The starting design was a nanobody of 115 residues, set against a DUF4352 domain-containing protein from Blastococcus mobilis. All structures and binding outcomes described here were computed predictions, not measurements.

Target sequence: MRRQALVTAVAALLLAGCGNDDGDAGTSPGAAASASDECVGYGCSDEQDADLLKREAEAYTASVTEPEGNFVEFPDGLKVTIVSLAVPDPEVFRQQADGEQPLVLTTRWENTSAEPIEFADYDTTNARLLSGPNGFQADHYAVGGPDTELPARLVPGTTFDYKIYYSVPDPSELELVFNPNPEVYLDFTFTDVETLL

Starting binder sequence: QVQLQESGGGLVQPGGSLRLSCAASGSVASFNSVGWYRQPPGKQREWVATIARRGTELYADSVKGRFAISRDNAKNTVYLQMNDLKPEDTAVYYCNAKLGRVSSWGQGTQVTVSS

Predicted complex (target, then binder):
Amino acid sequence: MRRQALVTAVAALLLAGCGNDDGDAGTSPGAAASASDECVGYGCSDEQDADLLKREAEAYTASVTEPEGNFVEFPDGLKVTIVSLAVPDPEVFRQQADGEQPLVLTTRWENTSAEPIEFADYDTTNARLLSGPNGFQADHYAVGGPDTELPARLVPGTTFDYKIYYSVPDPSELELVFNPNPEVYLDFTFTDVETLL
Amino acid sequence: QVQLQESGGGLVQPGGSLRLSCAASGSVASFNSVGWYRQPPGKQREWVATIARRGTELYADSVKGRFAISRDNAKNTVYLQMNDLKPEDTAVYYCNAKLGRVSSWGQGTQVTVSS
Repeated sequence: MRRQALVTAVAALLLAGCGNDDGDAGTSPGAAASASDECVGYGCSDEQDADLLKREAEAYTASVTEPEGNFVEFPDGLKVTIVSLAVPDPEVFRQQADGEQPLVLTTRWENTSAEPIEFADYDTTNARLLSGPNGFQADHYAVGGPDTELPARLVPGTTFDYKIYYSVPDPSELELVFNPNPEVYLDFTFTDVETLL
Repeated sequence: QVQLQESGGGLVQPGGSLRLSCAASGSVASFNSVGWYRQPPGKQREWVATIARRGTELYADSVKGRFAISRDNAKNTVYLQMNDLKPEDTAVYYCNAKLGRVSSWGQGTQVTVSS
């Protein structure tokens, strides 16, 4: 169901000795090799090998500007959509370090499976917002108020919103590395997140 | 690759004003963001202000209330209005445009604030 799960299994079996595609998180989503996506029975050309590696790298990243680039659906049916990025209400967020911009990310969580998803081991501080051309991680802030706590579980077919607050050193270039449970999921990177402002 | 050209820098007395321009070879309406940065003498380049695609304007605390960023889509130009200038605003000012994963910088324009 999820590109991340398929790439992990395929990469381990097909690319023996090749590294993970975590270093190429900046690529846009998309399947590039639909006409030649099965290279079996014969040796693959160097061009076909490069296409496979590109497809696997793209399975872990999406631009929020592309169709279907503003959400990730994990293999267990957890779907998380990037709804908005905005300047928070000043009464909610106190002044940060000089030169940093407070921002609030609104996410929408949906369970597309037939089974409840339990959140006891989930940690939303693993939603890491990377700021500027060097990708310095923005600090998280704990804020009281609506949509700032995970429920105990998400039953099938239901949704909730969850807000994450950041102090951002350079809001001109933003990437979000999203993984609420590293024991279960692989990282998914959203690019071009500043375009939501 | 987008070409950017800054203009409008110069020498000004404390309390004065300047307006910087950043003319782009591409459509500024389609950029992810356009940012102004500055490099004071002997210091690292620092973020000053940003205008994002949907029009949100963001400012570093040191310039908030004194500087105003704006965009003219018809002229493909982004402006930085700088008011109540102080000696610590002395720097080379750069604009930066982000279009997807491509980042483009202008050549910079010198702003000097001294009495």

Numbering runs sequentially along each chain, without an antibody scheme. The binder's CDR2 loop lay against the end of the target chain, Thr195 to Leu197, while Asn32 of CDR1 hydrogen-bonded to target Asp192 and Glu194. Binder Ser33, Tyr37, Trp47 and Thr50 gathered around the target loop from Asp170 to Ser172. In CDR3, Lys98 and Arg101 formed salt bridges with target Glu173 and Glu175, respectively. Each round made a substitution in the best design so far.

## Round 1: R101L

R101L put leucine in place of binder Arg101, the partner of target Glu175. After this substitution, the binder was predicted to bind far more loosely. No reliable pose emerged, so the new contacts were unknown. Losing a positive charge beside an acidic surface may have contributed, and the starting design was retained.

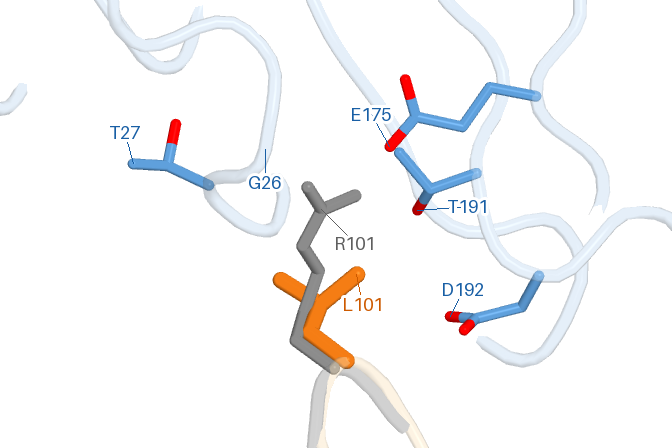
R101L is overlaid on the earlier pose near target Glu175, Thr191 and Asp192, with the old side chain gray, the new one orange and target residues blue. Dashes in these pictures mark polar contacts in a single prediction; the text follows the consensus of the predictions, so the two can differ.

## Round 2: T56A

T56A shortened binder Thr56, a CDR2 residue resting against target Leu197. The variant was modelled as a far worse binder than the best design so far, and it could not be placed with confidence. Alanine lacks threonine's hydroxyl and branched shape, either of which may have helped hold the target's chain end.

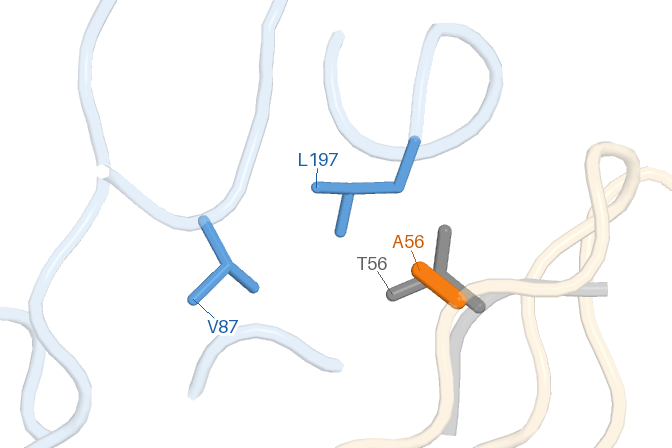
T56A is shown with target Val87 and Leu197.

## Round 3: S103R

S103R introduced arginine at binder Ser103, a CDR3 residue with no steady contact to the target. The variant's predicted binding far outperformed that of the best design so far, and S103R was carried forward.

Arg103 lay against target Glu173 and formed a salt bridge with it, suggesting that a long, positive side chain reached an acid that serine could not. Elsewhere, binder Asp61 no longer sat near the like charge of target Asp98. The bridge from binder Arg101 to target Glu175 also disappeared, so that pairing seemed dispensable in this design.

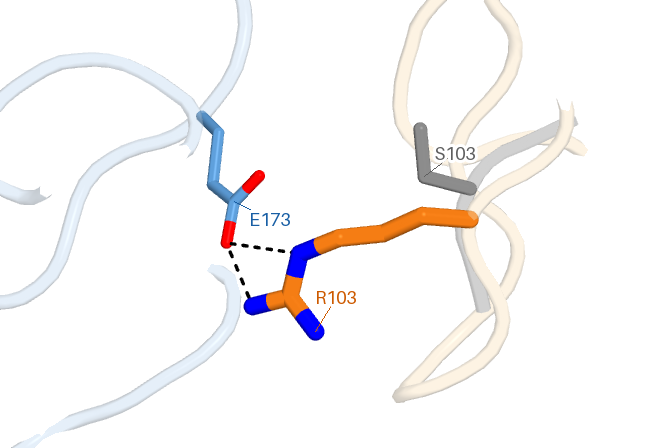
S103R is shown with target Glu173.

## Round 4: G100D

G100D placed an acid at binder Gly100, which only grazed target Asp192 from CDR3. The computed verdict was reduced binding. Asp100 made just as little contact, although binder Arg103 now touched target Pro133. Repulsion from Asp192 was a possible cause, as was the loss of glycine's backbone freedom.

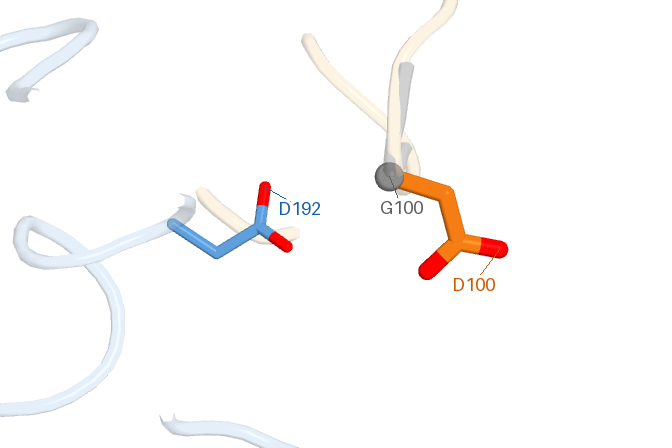
G100D is shown with target Asp192.

## Round 5: G55N

G55N added a side chain to binder Gly55, which brushed target Leu197 from CDR2. Relative to the best design so far, the variant was expected to bind worse. Asn55 kept the same marginal contact, leaving the decline unexplained. The loop may have needed a backbone shape that glycine adopts more easily.

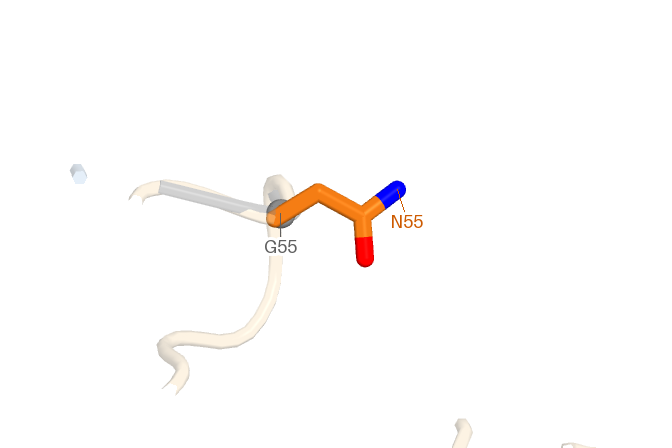
G55N is shown with no target residue close enough to be drawn.

## Round 6: T56W

T56W replaced binder Thr56, which by now both leaned on target Leu197 and hydrogen-bonded to its backbone. After T56W, the binder was predicted to bind more loosely.

Trp56 touched target Val87 and Leu197, and the binder backbone at positions 55 and 56 bonded to that of Leu197. The side-chain hydrogen bond was gone, however, and the added contacts apparently did not make up for losing a compact, polar residue.

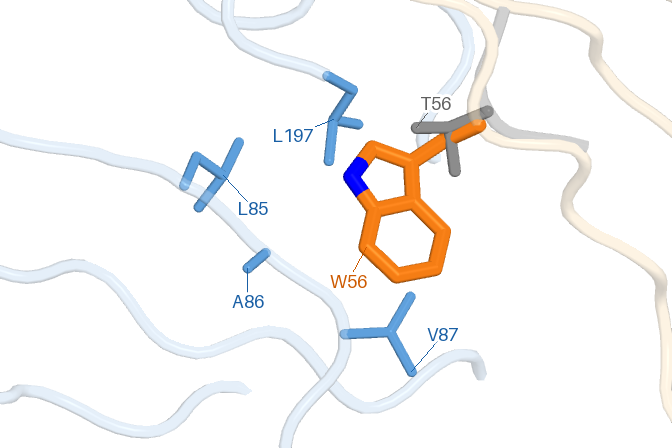
T56W is shown with target Leu85, Ala86, Val87 and Leu197.

## Round 7: T56F

T56F exchanged the same binder threonine, with its hydrogen bond to target Leu197, for phenylalanine. This variant was computed to be a far worse binder than the best design so far and had no dependable pose. Alanine, tryptophan and phenylalanine had all fallen short, which pointed to threonine's hydroxyl and shape more than to size alone.

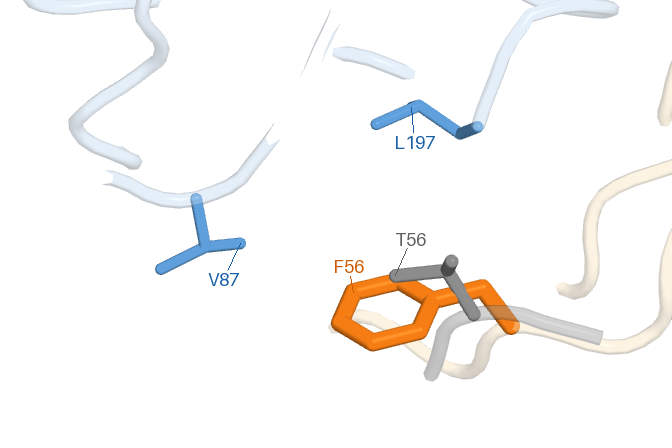
T56F is shown with target Val87 and Leu197.

## Round 8: R54N

R54N altered binder Arg54 in CDR2, which lay along target Leu196 and Leu197 and hydrogen-bonded to the target backbone at Thr195 and Leu197. The variant's predicted binding fell far below that of the best design so far, and its placement was uncertain. Asparagine was probably too short to reproduce arginine's packing and its reach to Thr195.

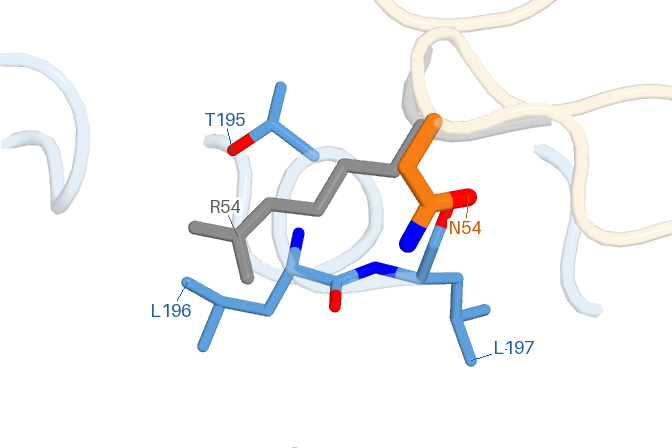
R54N is overlaid on the earlier pose beside target Thr195, Leu196 and Leu197.

## Round 9: R103N

R103N substituted a neutral amide for binder Arg103, the salt-bridge partner of target Glu173. The modelled verdict was greatly reduced binding, with no trustworthy arrangement of the complex. Since both serine and asparagine did much worse than arginine, this position seemed to need length, positive charge or both.

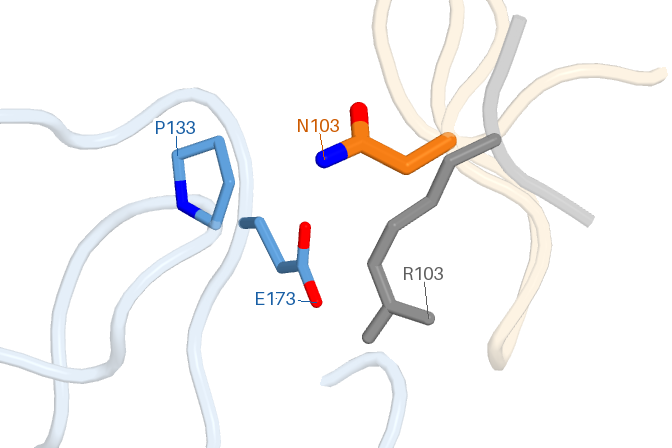
R103N is overlaid on the earlier pose beside target Pro133 and Glu173.

## Round 10: R53Y

R53Y put an aromatic ring at binder Arg53, which rested on target Thr195 from CDR2. Relative to the best design so far, the variant was predicted to bind far worse. Tyr53 still met Thr195, while binder Asp61 lost a contact with target Gly99. These small changes hardly explained so large a decline, but arginine's charge may have mattered near this acidic target.

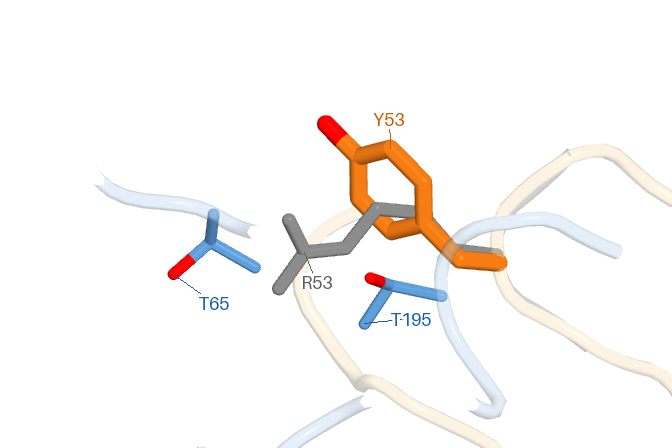
R53Y is shown with target Thr65 and Thr195.

## Round 11: R53N

R53N replaced the same binder arginine, beside target Thr195, with a smaller polar residue. After R53N, the binder was expected to bind more loosely. Asn53 preserved the contact, and binder Asp61 again approached the like charge of target Asp98. Both neutral replacements had kept touching Thr195 yet lost ground, consistent with a longer-range electrostatic role for arginine.

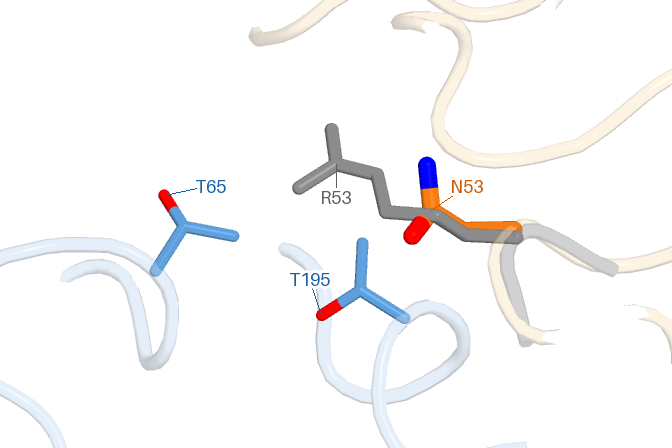
R53N is shown with target Thr65 and Thr195.

## Round 12: L58F

L58F enlarged binder Leu58, a CDR2 residue in contact with target Gln101 and Pro171. The variant was modelled as a better binder than the best design so far, and L58F was carried forward alongside S103R.

Phe58 kept those neighbors and also reached target Val87, Leu103 and Leu197, probably filling a hydrophobic patch that leucine had only partly covered. Binder Tyr37 gained contact with target Pro133, and target Gln101 now met binder Trp47 and hydrogen-bonded to the backbone of binder Tyr59. Binder Arg54 gave up its backbone bond to target Leu197.

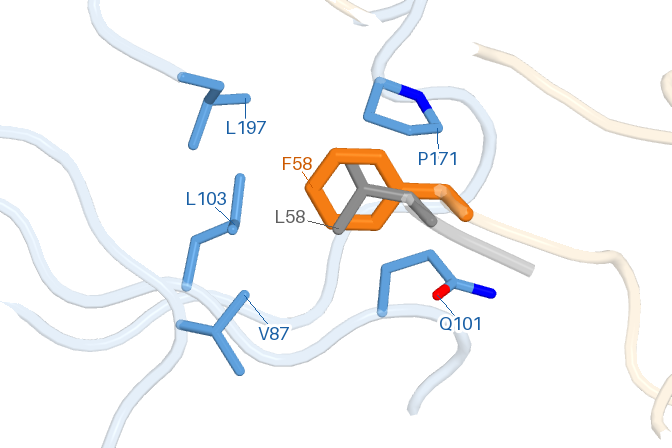
L58F is shown with target Val87, Gln101, Leu103, Pro171 and Leu197.

## Round 13: G100N

G100N put asparagine at binder Gly100, still at the fringe of target Asp192. In the prediction, the variant's binding underperformed that of the best design so far.

Asn100 scarcely touched Asp192, although binder Lys98 gained contact with target Glu194, and binder Arg103 with target Pro133 and Ser172. Because a neutral residue had also done worse than glycine, backbone freedom or limited room seemed a likelier common cause than charge.

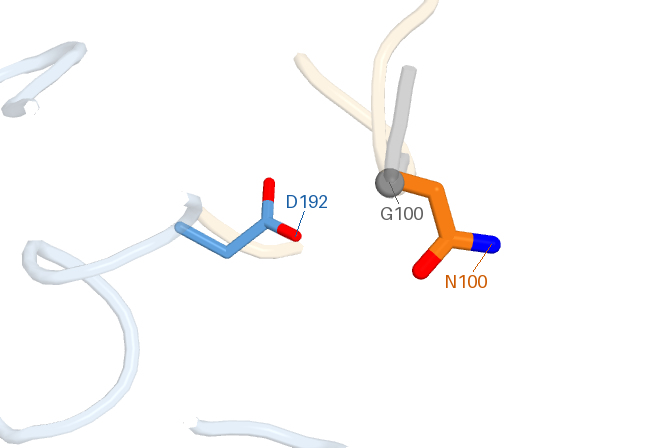
G100N is shown with target Asp192.

## Round 14: T50R

T50R introduced a long, charged side chain at binder Thr50, which sat against target Ser172 at the start of CDR2. The computed verdict was sharply reduced binding, and no convincing pose was found. Arginine may have been too bulky for this part of the interface, despite the acidic target Asp170 nearby.

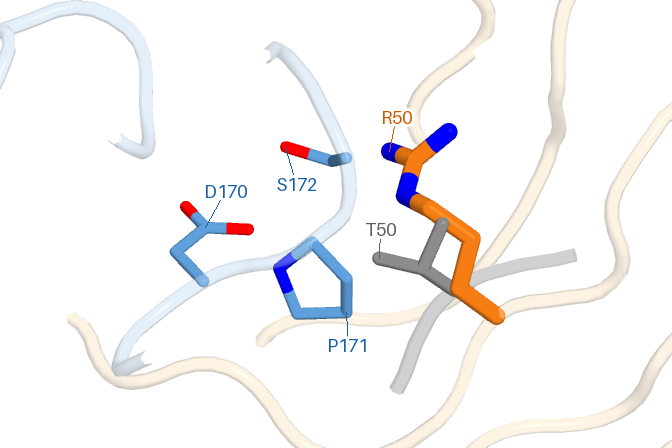
T50R is shown with target Asp170, Pro171 and Ser172.

## Round 15: A52T

A52T added a hydroxyl and a methyl group to binder Ala52, a CDR2 neighbor of target Leu197. Relative to the best design so far, the variant was predicted to bind about the same, and it was not kept.

Thr52 and binder Arg54 gained hydrogen bonds to the backbones of target Leu197 and Leu196, respectively, and binder Trp105 touched target Pro133. Binder Thr56, however, lost its packing and its backbone-to-backbone bond with Leu197. The gains and losses plausibly cancelled.

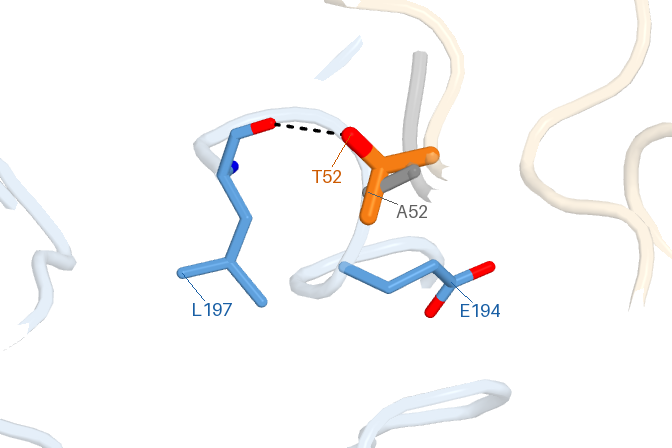
A52T is shown with target Glu194 and Leu197.

## Round 16: G55F

G55F placed a large ring at binder Gly55, in glancing contact with target Leu197. The variant's modelled binding fell far short of that of the best design so far.

Phe55 gained no real hold on Leu197. Binder Arg103 picked up contacts with target Pro133 and Ser172, but binder Tyr37 lost its packing against target Pro133 and Asp170, as did binder Trp47 against target Gln101. As with asparagine, replacing glycine may have strained the loop, here enough to disturb the framework contacts.

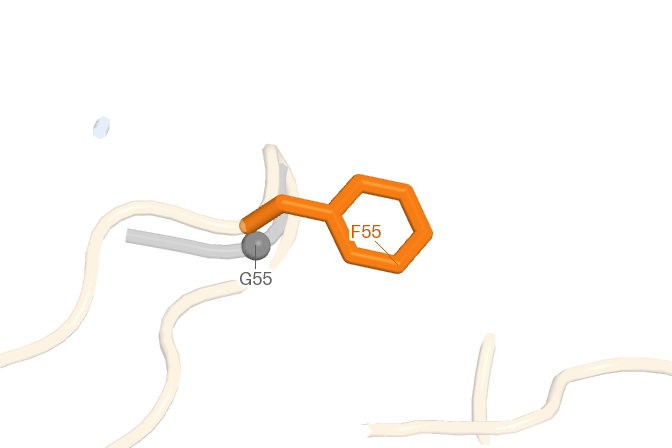
G55F is shown with no target residue near enough to appear.

## The final design and the target's preferences

The best design overall was S103R+L58F, which had a confidently modelled interface and was predicted to bind far better than the starting design.

Final binder sequence: QVQLQESGGGLVQPGGSLRLSCAASGSVASFNSVGWYRQPPGKQREWVATIARRGTEFYADSVKGRFAISRDNAKNTVYLQMNDLKPEDTAVYYCNAKLGRVRSWGQGTQVTVSS

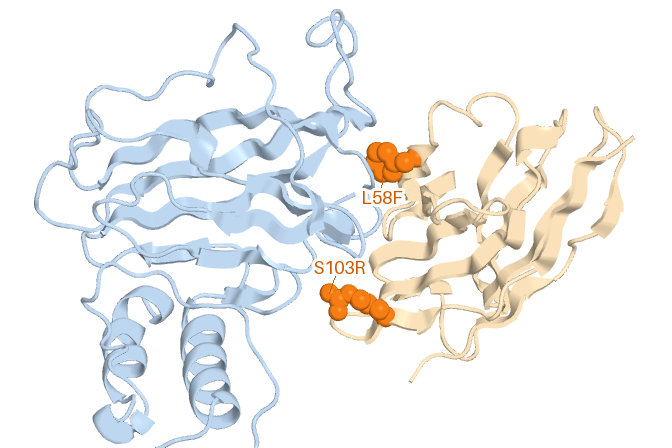
The whole final complex is shown with the target pale blue, the binder pale orange and the side chains of S103R+L58F as orange spheres.

The predictions favored a binder that matched the target's acids with well-placed positive charges and covered its hydrophobic patch. Binder position 103 called for a long, basic side chain reaching target Glu173, and position 58 for an aromatic ring among target Val87, Leu103, Pro171 and Leu197. The target's chain end was best held by arginines at binder positions 53 and 54 and a hydrogen-bonding threonine at 56, with alanine or threonine tolerated at 52. Arginine was also preferred to leucine at binder position 101, though this was tested only in the starting design.

Binder Asn32 and Lys98 engaged target Asp192 and Glu194 in the final model, while binder Ser33, Tyr37 and Trp47 held the target loop from Asp170 to Ser172. These positions were never varied, so their importance rested on the modelled contacts alone.

The predictions disfavored replacing the binder's glycines at 55 and 100, neutralizing its interface arginines, exchanging Thr56 for alanine or an aromatic residue, and putting arginine in place of the compact Thr50. Added charge or bulk was favored only where the target appeared to offer both a matching partner and room to reach it.